The target is the bacterial preprotein translocase subunit SecB: MKIQLKGWRVKDLVLTSKQENSFSESNDNKFQLSFGHALDPDNPQEFIIGFKIELNEAMFSIALEMAFVFETDSKIDENFKDSSFLKINAPAIAFPYIRAYISNLTLQSGYDSIILPSINFVSLNEKNK

The starting binder is a nanobody, numbered sequentially along its chain: EVQLVESGGGLVQPGGSLRLSCAASGVTSNPYIRGWFRQAPGKGREFVATHFSNPFYSRTNYADSVKGRFTISRDNAGNSVYLQMNSLRAEDTAVYYCLFEGLYYFSGGDEYDYWGQGTQVTVSS

The predicted pose of the binder on its target:
């Protein structure tokens, strides 16, 4: 089976400036990532990967949801739910688009440009076992 | 925590109408799939209707037994889903359950299917 990214959209975005007297905020969890999938049984050659990103910086915070639609070359079946395509391959293909979006958003918003770190989705999937 | 509460059930004569509501609380992201299932006494749960909605498209689907009589809809915020039931028949008598299927979130998250507690619909003369 082969997968191909067809497109993406921002589902929700909130950027909030921080008060200047918020000193020495805890630096714990500056960047939070979660993702999941959606399968449409009536469209069995497409699937969606959704991401939630929370970025907490000294001068601002961002809450972002993005959705990515993928196409398959064969019909999705029950075995696909546990496949590496949903947990590793598709997230890894999608994530660079999120990184670029955040970099451009922060720069164009008048802040220092933030480049999100590389994510090893193989390791991430193994840790969530 | 996500909680789903159904309402709008009751007793109705054949040919009558009811509108079921399902209100969700504790939802952090709008689910992509919302649906209605029903369970008659002594039977398993059966599919009634779904609304699949994502940032790219939306689609409704209905069981053959309810097509043309039942309509699924949702509010703009997506925290409520509705089932308009028209031309009700005795065989529509059941407990009606709503279902939300959410996205899986792998920053320590689990798969989520959420069911309501059910609302009784009784169609009798």
């Amino acid at each position: 089976m082969k997968i191909q990214l067809k497109g993406w959209r921002v589902k929700d975005l909130v950027l909030t400036s921080k008060q200047e007297n918020s000193f020495s905020e805890s630096n714990d969890n500056k960047f939070q990532l979660s993702f999941g999938h959606a399968l449409d049984p009536d469209n069995p050659q497409e699937f969606i990967i959704g991401f939630k990103i929370e970025l907490n910086e000294a001068m601002f915070s961002i809450a972002l949801e993005m959705a990515f639609v993928f196409e398959t070359d064969s019909k999705i079946d029950e075995n696909f739910k546990d496949s590496s395509f949903l947990k590793i391959n598709a997230p890894a293909i999608a994530f660079p688009y999120i990184r670029a979006y955040i970099s451009n958003l922060t720069l164009q918003s008048g802040y220092d440009s933030i480049i999100l770190p590389s994510i090893n989705f193989v390791s991430l999937n193994e840790k969530n076992k | 925590e996500v909680q789903l509460v159904e309402s709008g059930g009751g007793l109705v004569q054949p040919g009558g109408s009811l509108r079921l509501s399902c209100a969700a609380s504790g939802v952090t992201s709008n689910p992509y799939i919302r649906g209605w299932f029903r369970q008659a006494p002594g039977k398993g749960r059966e599919f009634v209707a779904t609304h699949f909605s994502n940032p790219f498209y939306s689609r409704t689907n209905y069981a053959d037994s309810v097509k043309g009589r039942f309509t699924i809809s949702r509010d703009n915020a997506g925290n409520s889903v509705y089932l308009q039931m028209n031309s009700l028949r005795a065989e529509d008598t059941a407990v009606y359950y709503c279902l939300f299927e959410g996205l899986y979130y792998f920053s320590g998250g689990d798969e989520y299917d959420y069911w309501g507690q059910g609302t009784q619909v009784t169609v009798s003369s």

All structures and binding outcomes described here are computed predictions, and none has been measured in an experiment.

The binder variant Asn54Tyr/Leu103Tyr/Tyr104Phe/Gly108Ala ranks worse than the starting design. It puts aromatic rings at position 54 in CDR2 and 103 in CDR3, removes a hydroxyl at 104 and adds a methyl at 108. Neither design can be placed reliably on SecB, so contacts cannot explain the difference. The starting design is kept.

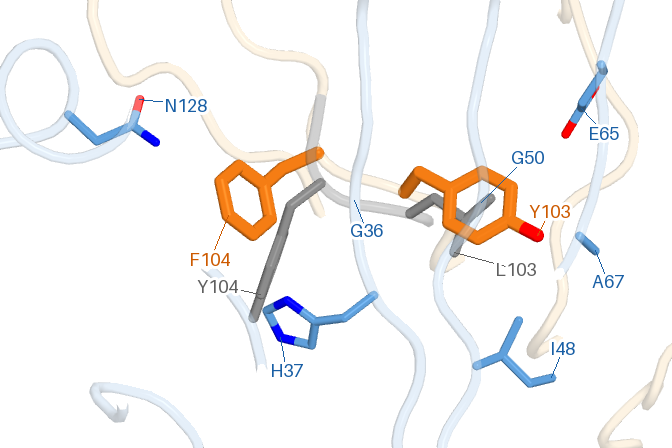
Binder replacements Tyr104Phe and Leu103Tyr with target Gly36, His37, Ile48 and Gly50, showing old side chains in gray, new ones in orange and target residues in blue. Only one of the repeated predictions is pictured each time, with dashes for its possible hydrogen bonds; only those that persist from model to model count as bonds in the text.

Leu103Pro/Ser107Asp ranks about the same as the starting design. This variant does have a defined placement, with binder Pro103 against target His37 and binder Asp107 against target Ser34. Proline stiffens the backbone and aspartate adds a negative charge, but together they bring no computed advantage and are not carried forward.

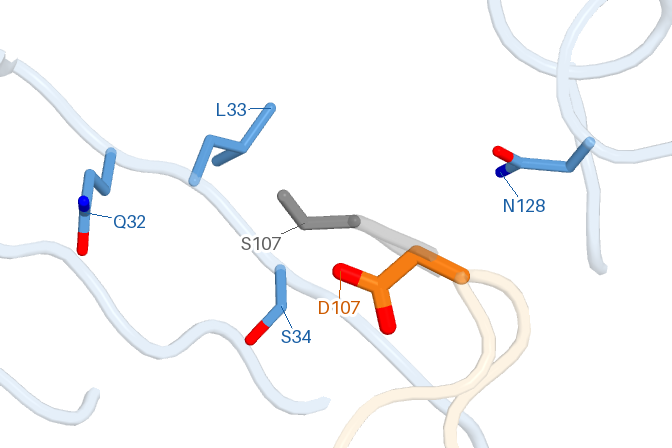
Binder Ser107Asp with target Gln32, Leu33, Ser34 and Asn128.

Phe56Ile/Tyr105Asn is disfavored by the calculation relative to the starting design, which again stays. CDR2 and CDR3 each lose an aromatic ring, which may leave less surface to bury, although both placements are too uncertain to show this.

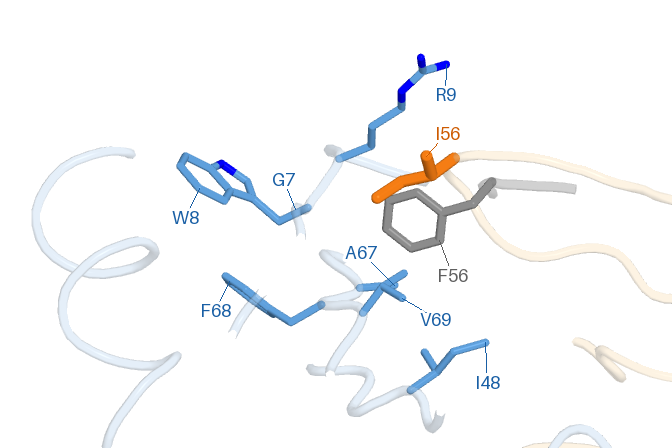
Binder Phe56Ile with target Gly7, Trp8, Arg9, Ile48 and Val69.

Asn54Ser/Gly102Arg/Tyr105Trp is predicted to bind more tightly than the starting design and becomes the best design so far. The nanobody now adopts a well-defined position. Its Trp105 makes a backbone-to-backbone hydrogen bond with Phe35 in a target strand and lies against target Gly36, His37 and Lys87. Binder Ser54 only grazes target Ile48, and binder Arg102 has no consistent partner. The broad indole of tryptophan is a plausible source of the gain, but its effect cannot be separated from those of the other two replacements.

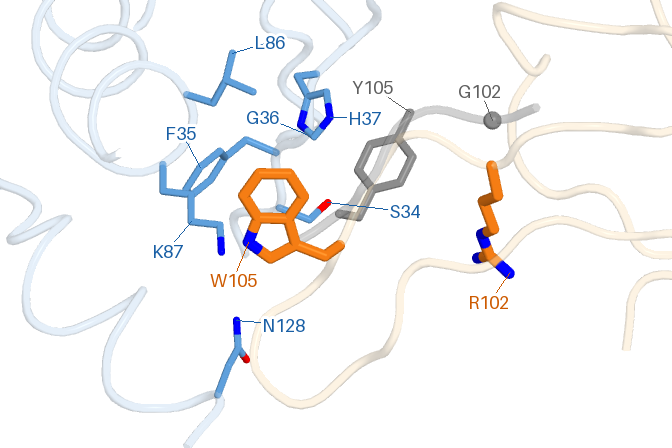
Binder Tyr105Trp and Gly102Arg with target Phe35, Gly36, His37 and Lys87.

Built on that design, Ser29Asp/Phe56Arg/Phe106Asn ranks far worse and is dropped. Binder Phe56 had occupied a largely nonpolar patch formed by target Gly7, Trp8, Arg9, Ile48, Ala67, Phe68 and Val69. Arginine would bring a positive charge into this patch, beside that of Arg9. Binder Ser29 and Phe106 had only brushed target Glu65 and Ser34, respectively, so position 56 is the likeliest cause, though the variant yields no dependable complex to confirm it.

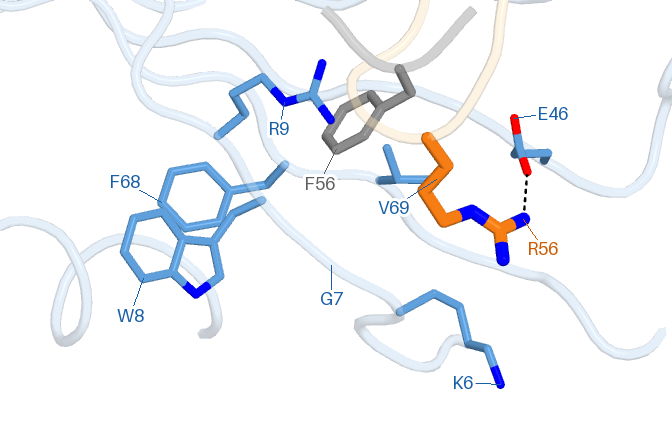
Binder Phe56Arg with target Gly7, Trp8, Arg9, Glu46 and Val69.

Ser29Tyr/Tyr32Ser/Phe56Val is predicted to bind much more weakly than the best design so far, and its position on SecB is unresolved. Binder Tyr32 had rested on target Lys11, Ala38 and Ile48, a surface that serine is probably too short to cover. Valine keeps binder position 56 nonpolar but lacks the reach and flat face of phenylalanine. Either loss could matter, as could the added bulk at 29.

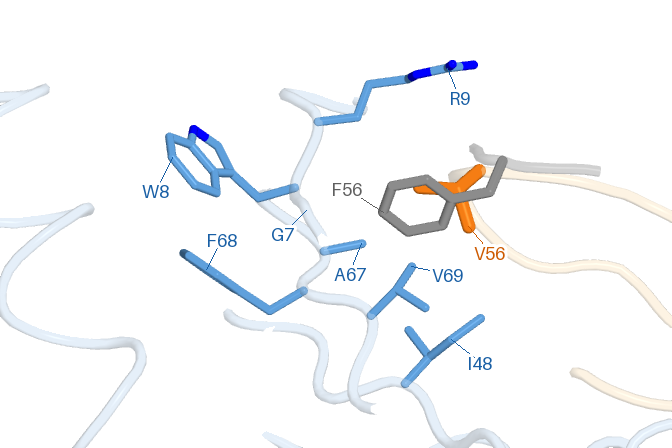
Binder Phe56Val with target Trp8, Arg9, Ile48, Ala67 and Val69.

With Thr28Lys/Tyr57His, the binder ranks worse than the best design so far and has no clear placement. Its Tyr57 had hydrogen-bonded to Asp40 and Asn43 in a target loop, and the shorter histidine may not reach both. Binder Thr28 had made glancing contact with target Lys52, so a lysine there could also bring like charges together.

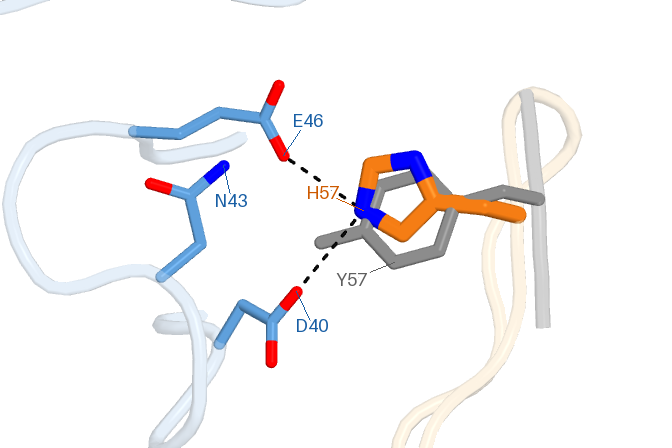
Binder Tyr57His with target Asp40, Asn43 and Glu46.

Tyr32Trp/Arg59Trp is strongly disfavored by the calculation and is not kept. Binder Arg59 had formed a salt bridge with target Asp40 and lain against Asp42, and neutral tryptophan cannot complement this acidic loop in the same way. At binder position 32, an indole may be too large for the space by target Lys11, Ala38 and Ile48. The new contacts cannot be assigned, so both explanations are inferences.

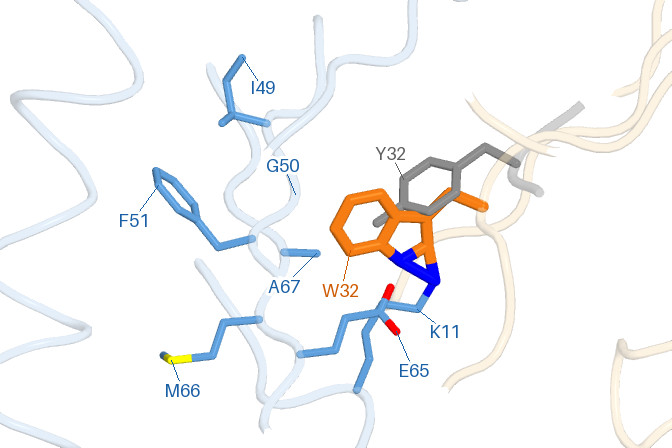
Binder Tyr32Trp with target Lys11, Gly50, Glu65 and Ala67.

Tyr32Phe/Phe52Ile/Phe106Tyr/Glu111Val is predicted to bind more weakly than the best design so far, with no settled orientation. Binder Phe52 had covered target Ala38, Leu39, Asp40 and Ile48, which branched isoleucine may fit less well than a flat ring, and position 32 loses its hydroxyl. Binder Phe106 had been marginal to the interface and Glu111 had made no lasting contact. No single replacement can be blamed.

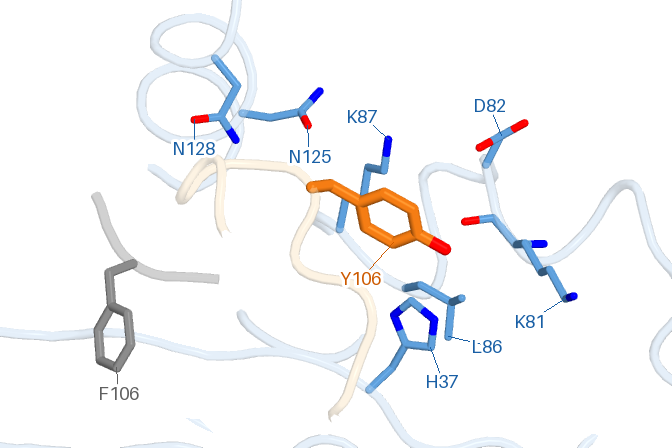
Binder Phe106Tyr, with the variant overlaid on the earlier design's pose, and target His37, Leu86, Lys87 and Asn128.

Pro55Phe/Arg59Val/Ser107Thr ranks far below the best design so far. Binder Pro55 had nestled against target Arg9, Lys11 and Ala67, with its backbone hydrogen-bonded to Arg9. Phenylalanine is bulkier and constrains the backbone less, so it may reshape this part of CDR2, while valine at 59 cannot form the salt bridge to target Asp40. Binder Ser107 had only skimmed target Leu33. How the variant sits on SecB is uncertain.

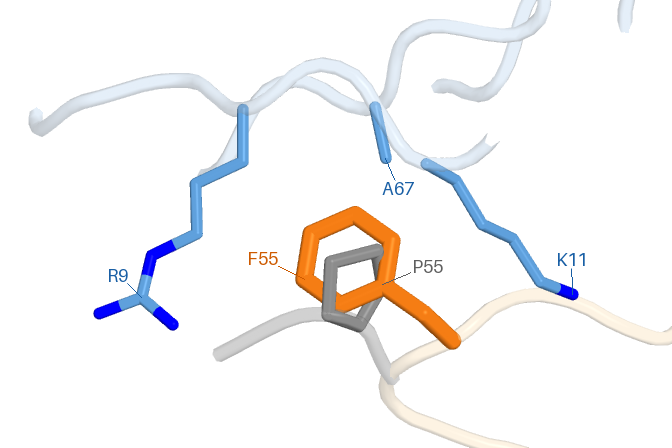
Binder Pro55Phe with target Arg9, Lys11 and Ala67.

For Phe52Arg/Trp105Val, predicted binding is much weaker than for the best design so far, and no reliable complex emerges. Arginine puts a flexible, charged chain where a ring had met the nonpolar target residues Ala38, Leu39 and Ile48. Valine can still make backbone hydrogen bonds, but it offers much less surface to target Gly36, His37 and Lys87. Packing probably suffers at both sites.

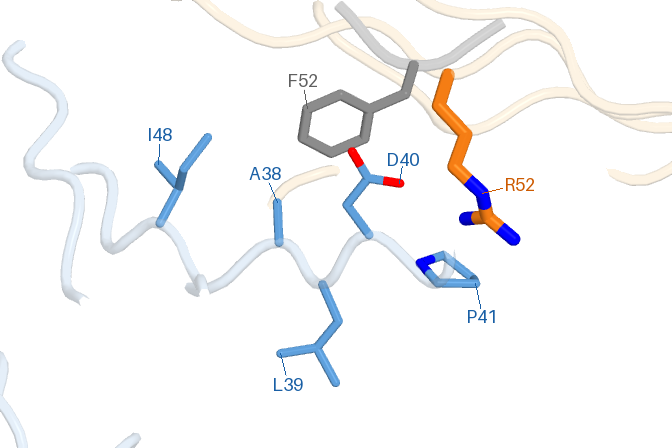
Binder Phe52Arg with target Ala38, Leu39, Asp40, Pro41 and Ile48.

Tyr57Leu/Leu103Phe is heavily disfavored by the calculation, leaving the best design so far unchanged. Leucine at 57 has no hydroxyl to offer target Asp40 and Asn43. Binder Leu103 had paired its backbone with that of target His37 while contacting His37 and Ala38, and a rigid ring might disturb that pairing. The modelled arrangement is too doubtful to distinguish these effects.

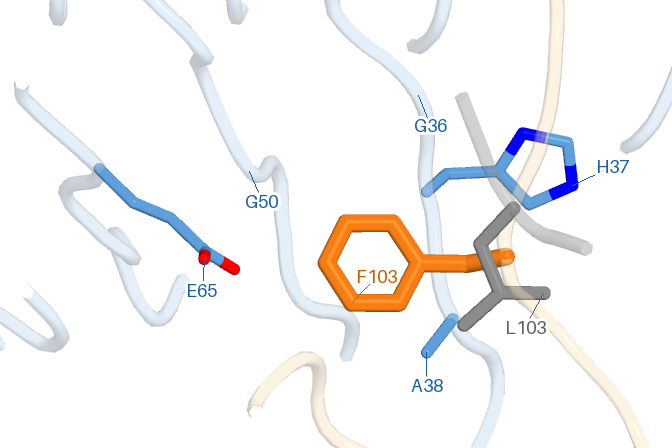
Binder Leu103Phe with target Gly36, His37, Ala38, Gly50 and Glu65.

Tyr32Arg/Phe56Leu/Leu103Ile also ranks far worse than the best design so far and lacks a defined binding mode. Arginine at 32 would sit near the like charge of target Lys11, and isoleucine at 103 branches close to the backbone that had paired with target His37. Leucine at 56, like isoleucine and valine earlier, is nonpolar but not aromatic. This suggests that the patch prefers a ring, though none of these replacements is tested alone.

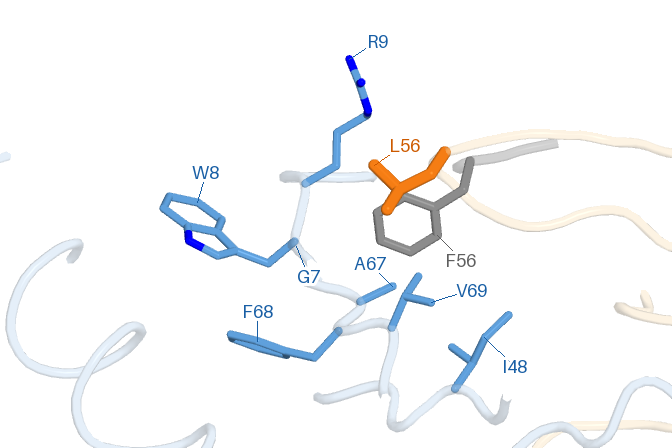
Binder Phe56Leu with target Trp8, Arg9, Ile48, Ala67 and Phe68.

Phe52Arg/Tyr57Phe/Arg59Tyr/Leu103Phe is predicted to bind far more weakly and is set aside. Besides repeating earlier replacements at 52 and 103, it removes the hydroxyl at 57 and the charge at 59, both of which had engaged target Asp40. The new arginine at 52 apparently does not compensate, although its contacts cannot be established.

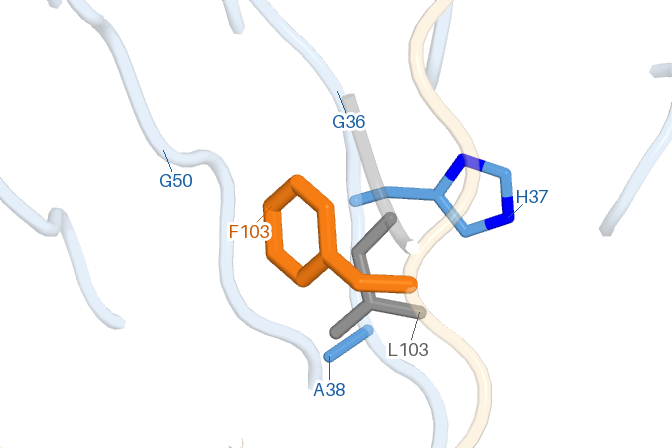
Binder Leu103Phe with target Gly36, His37, Ala38 and Gly50.

Phe52Asn/Trp105Val/Glu111His ranks much worse than the best design so far and cannot be positioned with confidence. Small, polar asparagine seems a poor match for target Leu39 and Ile48, and valine again removes the indole that had lain by target His37 and Lys87. Since binder Glu111 had no stable target partner, the two lost rings are the more likely explanation.

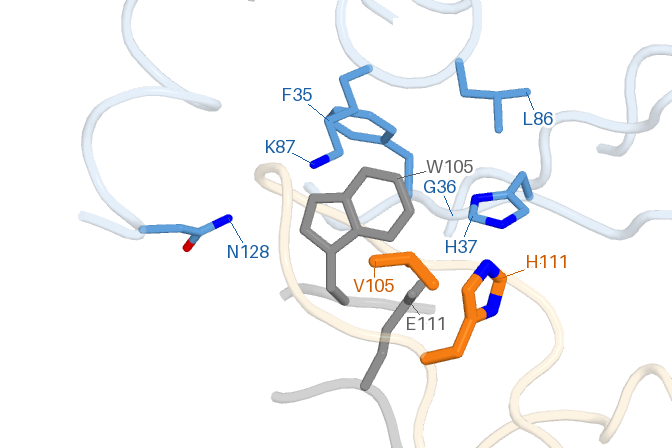
Binder Trp105Val and Glu111His, with the variant overlaid on the earlier design's pose, and target Phe35, Gly36, His37 and Lys87.

Ser54Lys/Arg59Lys/Phe106Ile is strongly disfavored by the calculation against the best design so far. Lysine at 54 introduces a long, charged chain where serine had just reached target Ile48. Lysine at 59 keeps the charge but lacks the forked guanidinium group that suits a carboxylate such as target Asp40, and isoleucine at 106 removes a ring near target Ser34. Without a trustworthy structure, the contribution of each remains open.

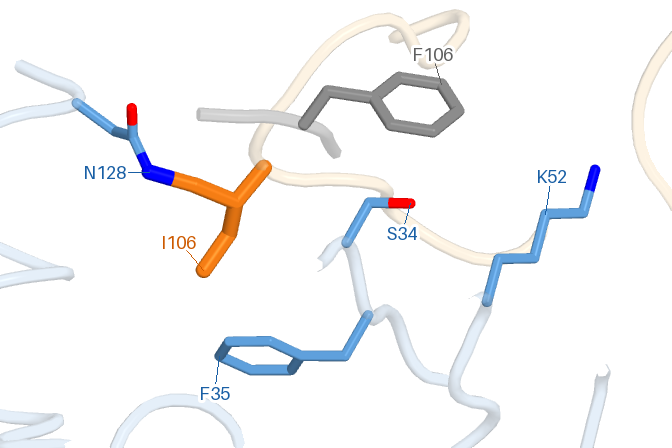
Binder Phe106Ile with target Ser34, Phe35, Lys52 and Asn128.

Asn30Ser/Leu103Met/Phe106Tyr/Ser107Gly is predicted to bind much more tightly and is carried forward as the best design so far. The pairing of CDR3 with the target strand shifts by one residue: the backbone hydrogen bonds to target His37 and Phe35 pass from binder positions 103 and 105 to Tyr104 and Tyr106. Whereas Phe106 had been peripheral, Tyr106 lies against target Phe35, Gly36, His37 and Lys87 and also hydrogen-bonds to His37. Binder Met103 covers target Gly36, His37 and Gly50, and binder Trp105 now reaches Gly50 too. Because glycines have no side chain, they leave room for large binder residues to approach the sheet.

Elsewhere, binder Ser30 only grazes target Lys11, to which Asn30 had made a backbone hydrogen bond. Binder Phe52 loses contact with target Ala38, and position 107 trades a light touch on target Leu33 for one on Asn128. The flexibility of methionine and glycine may permit the new pairing. Phe106Tyr also appeared in a disfavored variant, so the gain can be credited only to the combination.

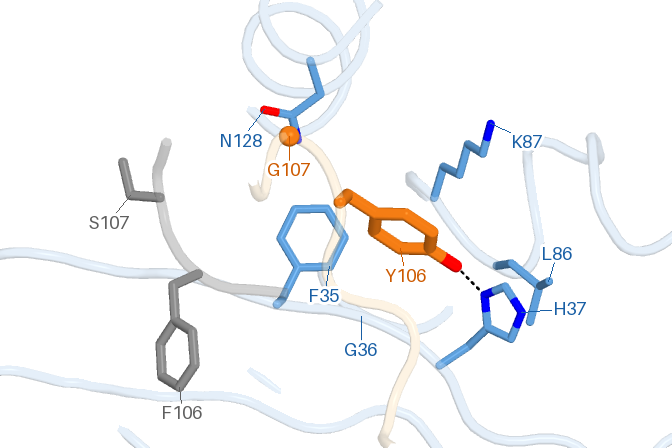
Binder Phe106Tyr and Ser107Gly, with the old binder overlaid on the new pose, and target Phe35, Gly36, His37, Lys87 and Asn128.

Added to this design, Ile33Leu/Gly108Ser is favored by the calculation and is retained. Binder Ile33 had lightly touched target Leu39 and Pro41, whereas Leu33 makes no persistent contact, and neither does position 108 before or after. The gains appear at other residues: binder Tyr32 acquires a hydrogen bond to target Lys11, and binder Phe52 settles against target Leu39 and Ile48. The replacements may therefore act indirectly by adjusting the loops, since their own contacts do not explain the result.

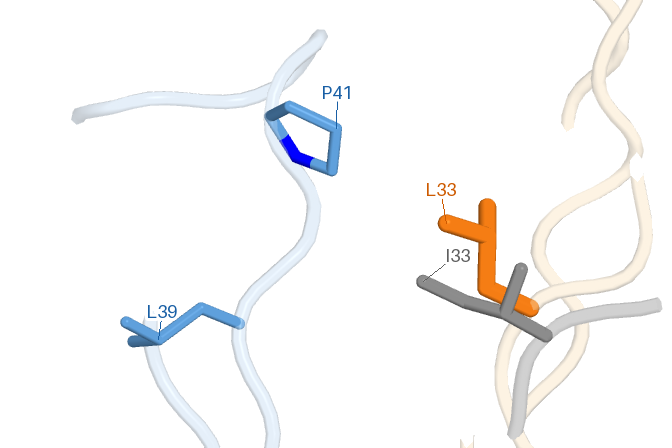
Binder Ile33Leu with target Leu39 and Pro41.

This variant is the best design overall, ranking far better than the start and having a confidently predicted interface. It carries Asn30Ser/Ile33Leu/Asn54Ser/Gly102Arg/Leu103Met/Tyr105Trp/Phe106Tyr/Ser107Gly/Gly108Ser.

Its sequence is: EVQLVESGGGLVQPGGSLRLSCAASGVTSSPYLRGWFRQAPGKGREFVATHFSSPFYSRTNYADSVKGRFTISRDNAGNSVYLQMNSLRAEDTAVYYCLFERMYWYGSGDEYDYWGQGTQVTVSS

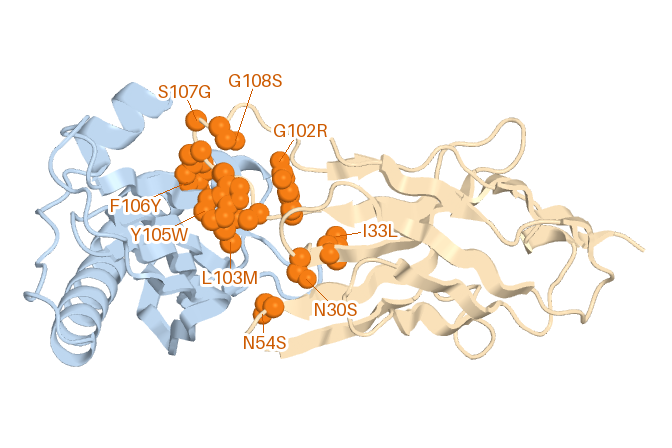
The whole final complex, with SecB in pale blue, the binder in pale orange and side chains that differ from the start as orange spheres.

The predictions favor a binder that engages three parts of SecB. Along the target strand from Ser34 to Ala38, they favor backbone pairing through binder Tyr104 and Tyr106, supported by large side chains. These are a flexible, nonpolar methionine at 103, a tryptophan at 105 spanning target Ser34, Phe35, Gly50 to Lys52 and Glu65, and a tyrosine at 106 that both packs and hydrogen-bonds at target His37.

On the neighboring sheet surface around target Ile48, they favor rings. Binder Phe56 fills the patch bounded by target Gly7 to Arg9 and Ala67 to Val69, binder Phe52 meets target Leu39 and Ile48, and binder Pro55 and Tyr32 combine packing with hydrogen bonds to target Arg9 and Lys11, respectively. At the acidic target loop, they favor hydrogen-bond donors and a positive charge: binder Arg59 for target Asp40, binder Tyr57 for target Asp40 and Asn43, and binder Thr50 and Asn61 for target Asp42.

The calculation disfavors variants that put charged or nonaromatic side chains at binder positions 32, 52 or 56, shrink 105, place phenylalanine, tyrosine or isoleucine at 103, or give up Pro55, the Tyr57 hydroxyl or Arg59. Because every variant combines several replacements, these preferences for individual positions remain inferences.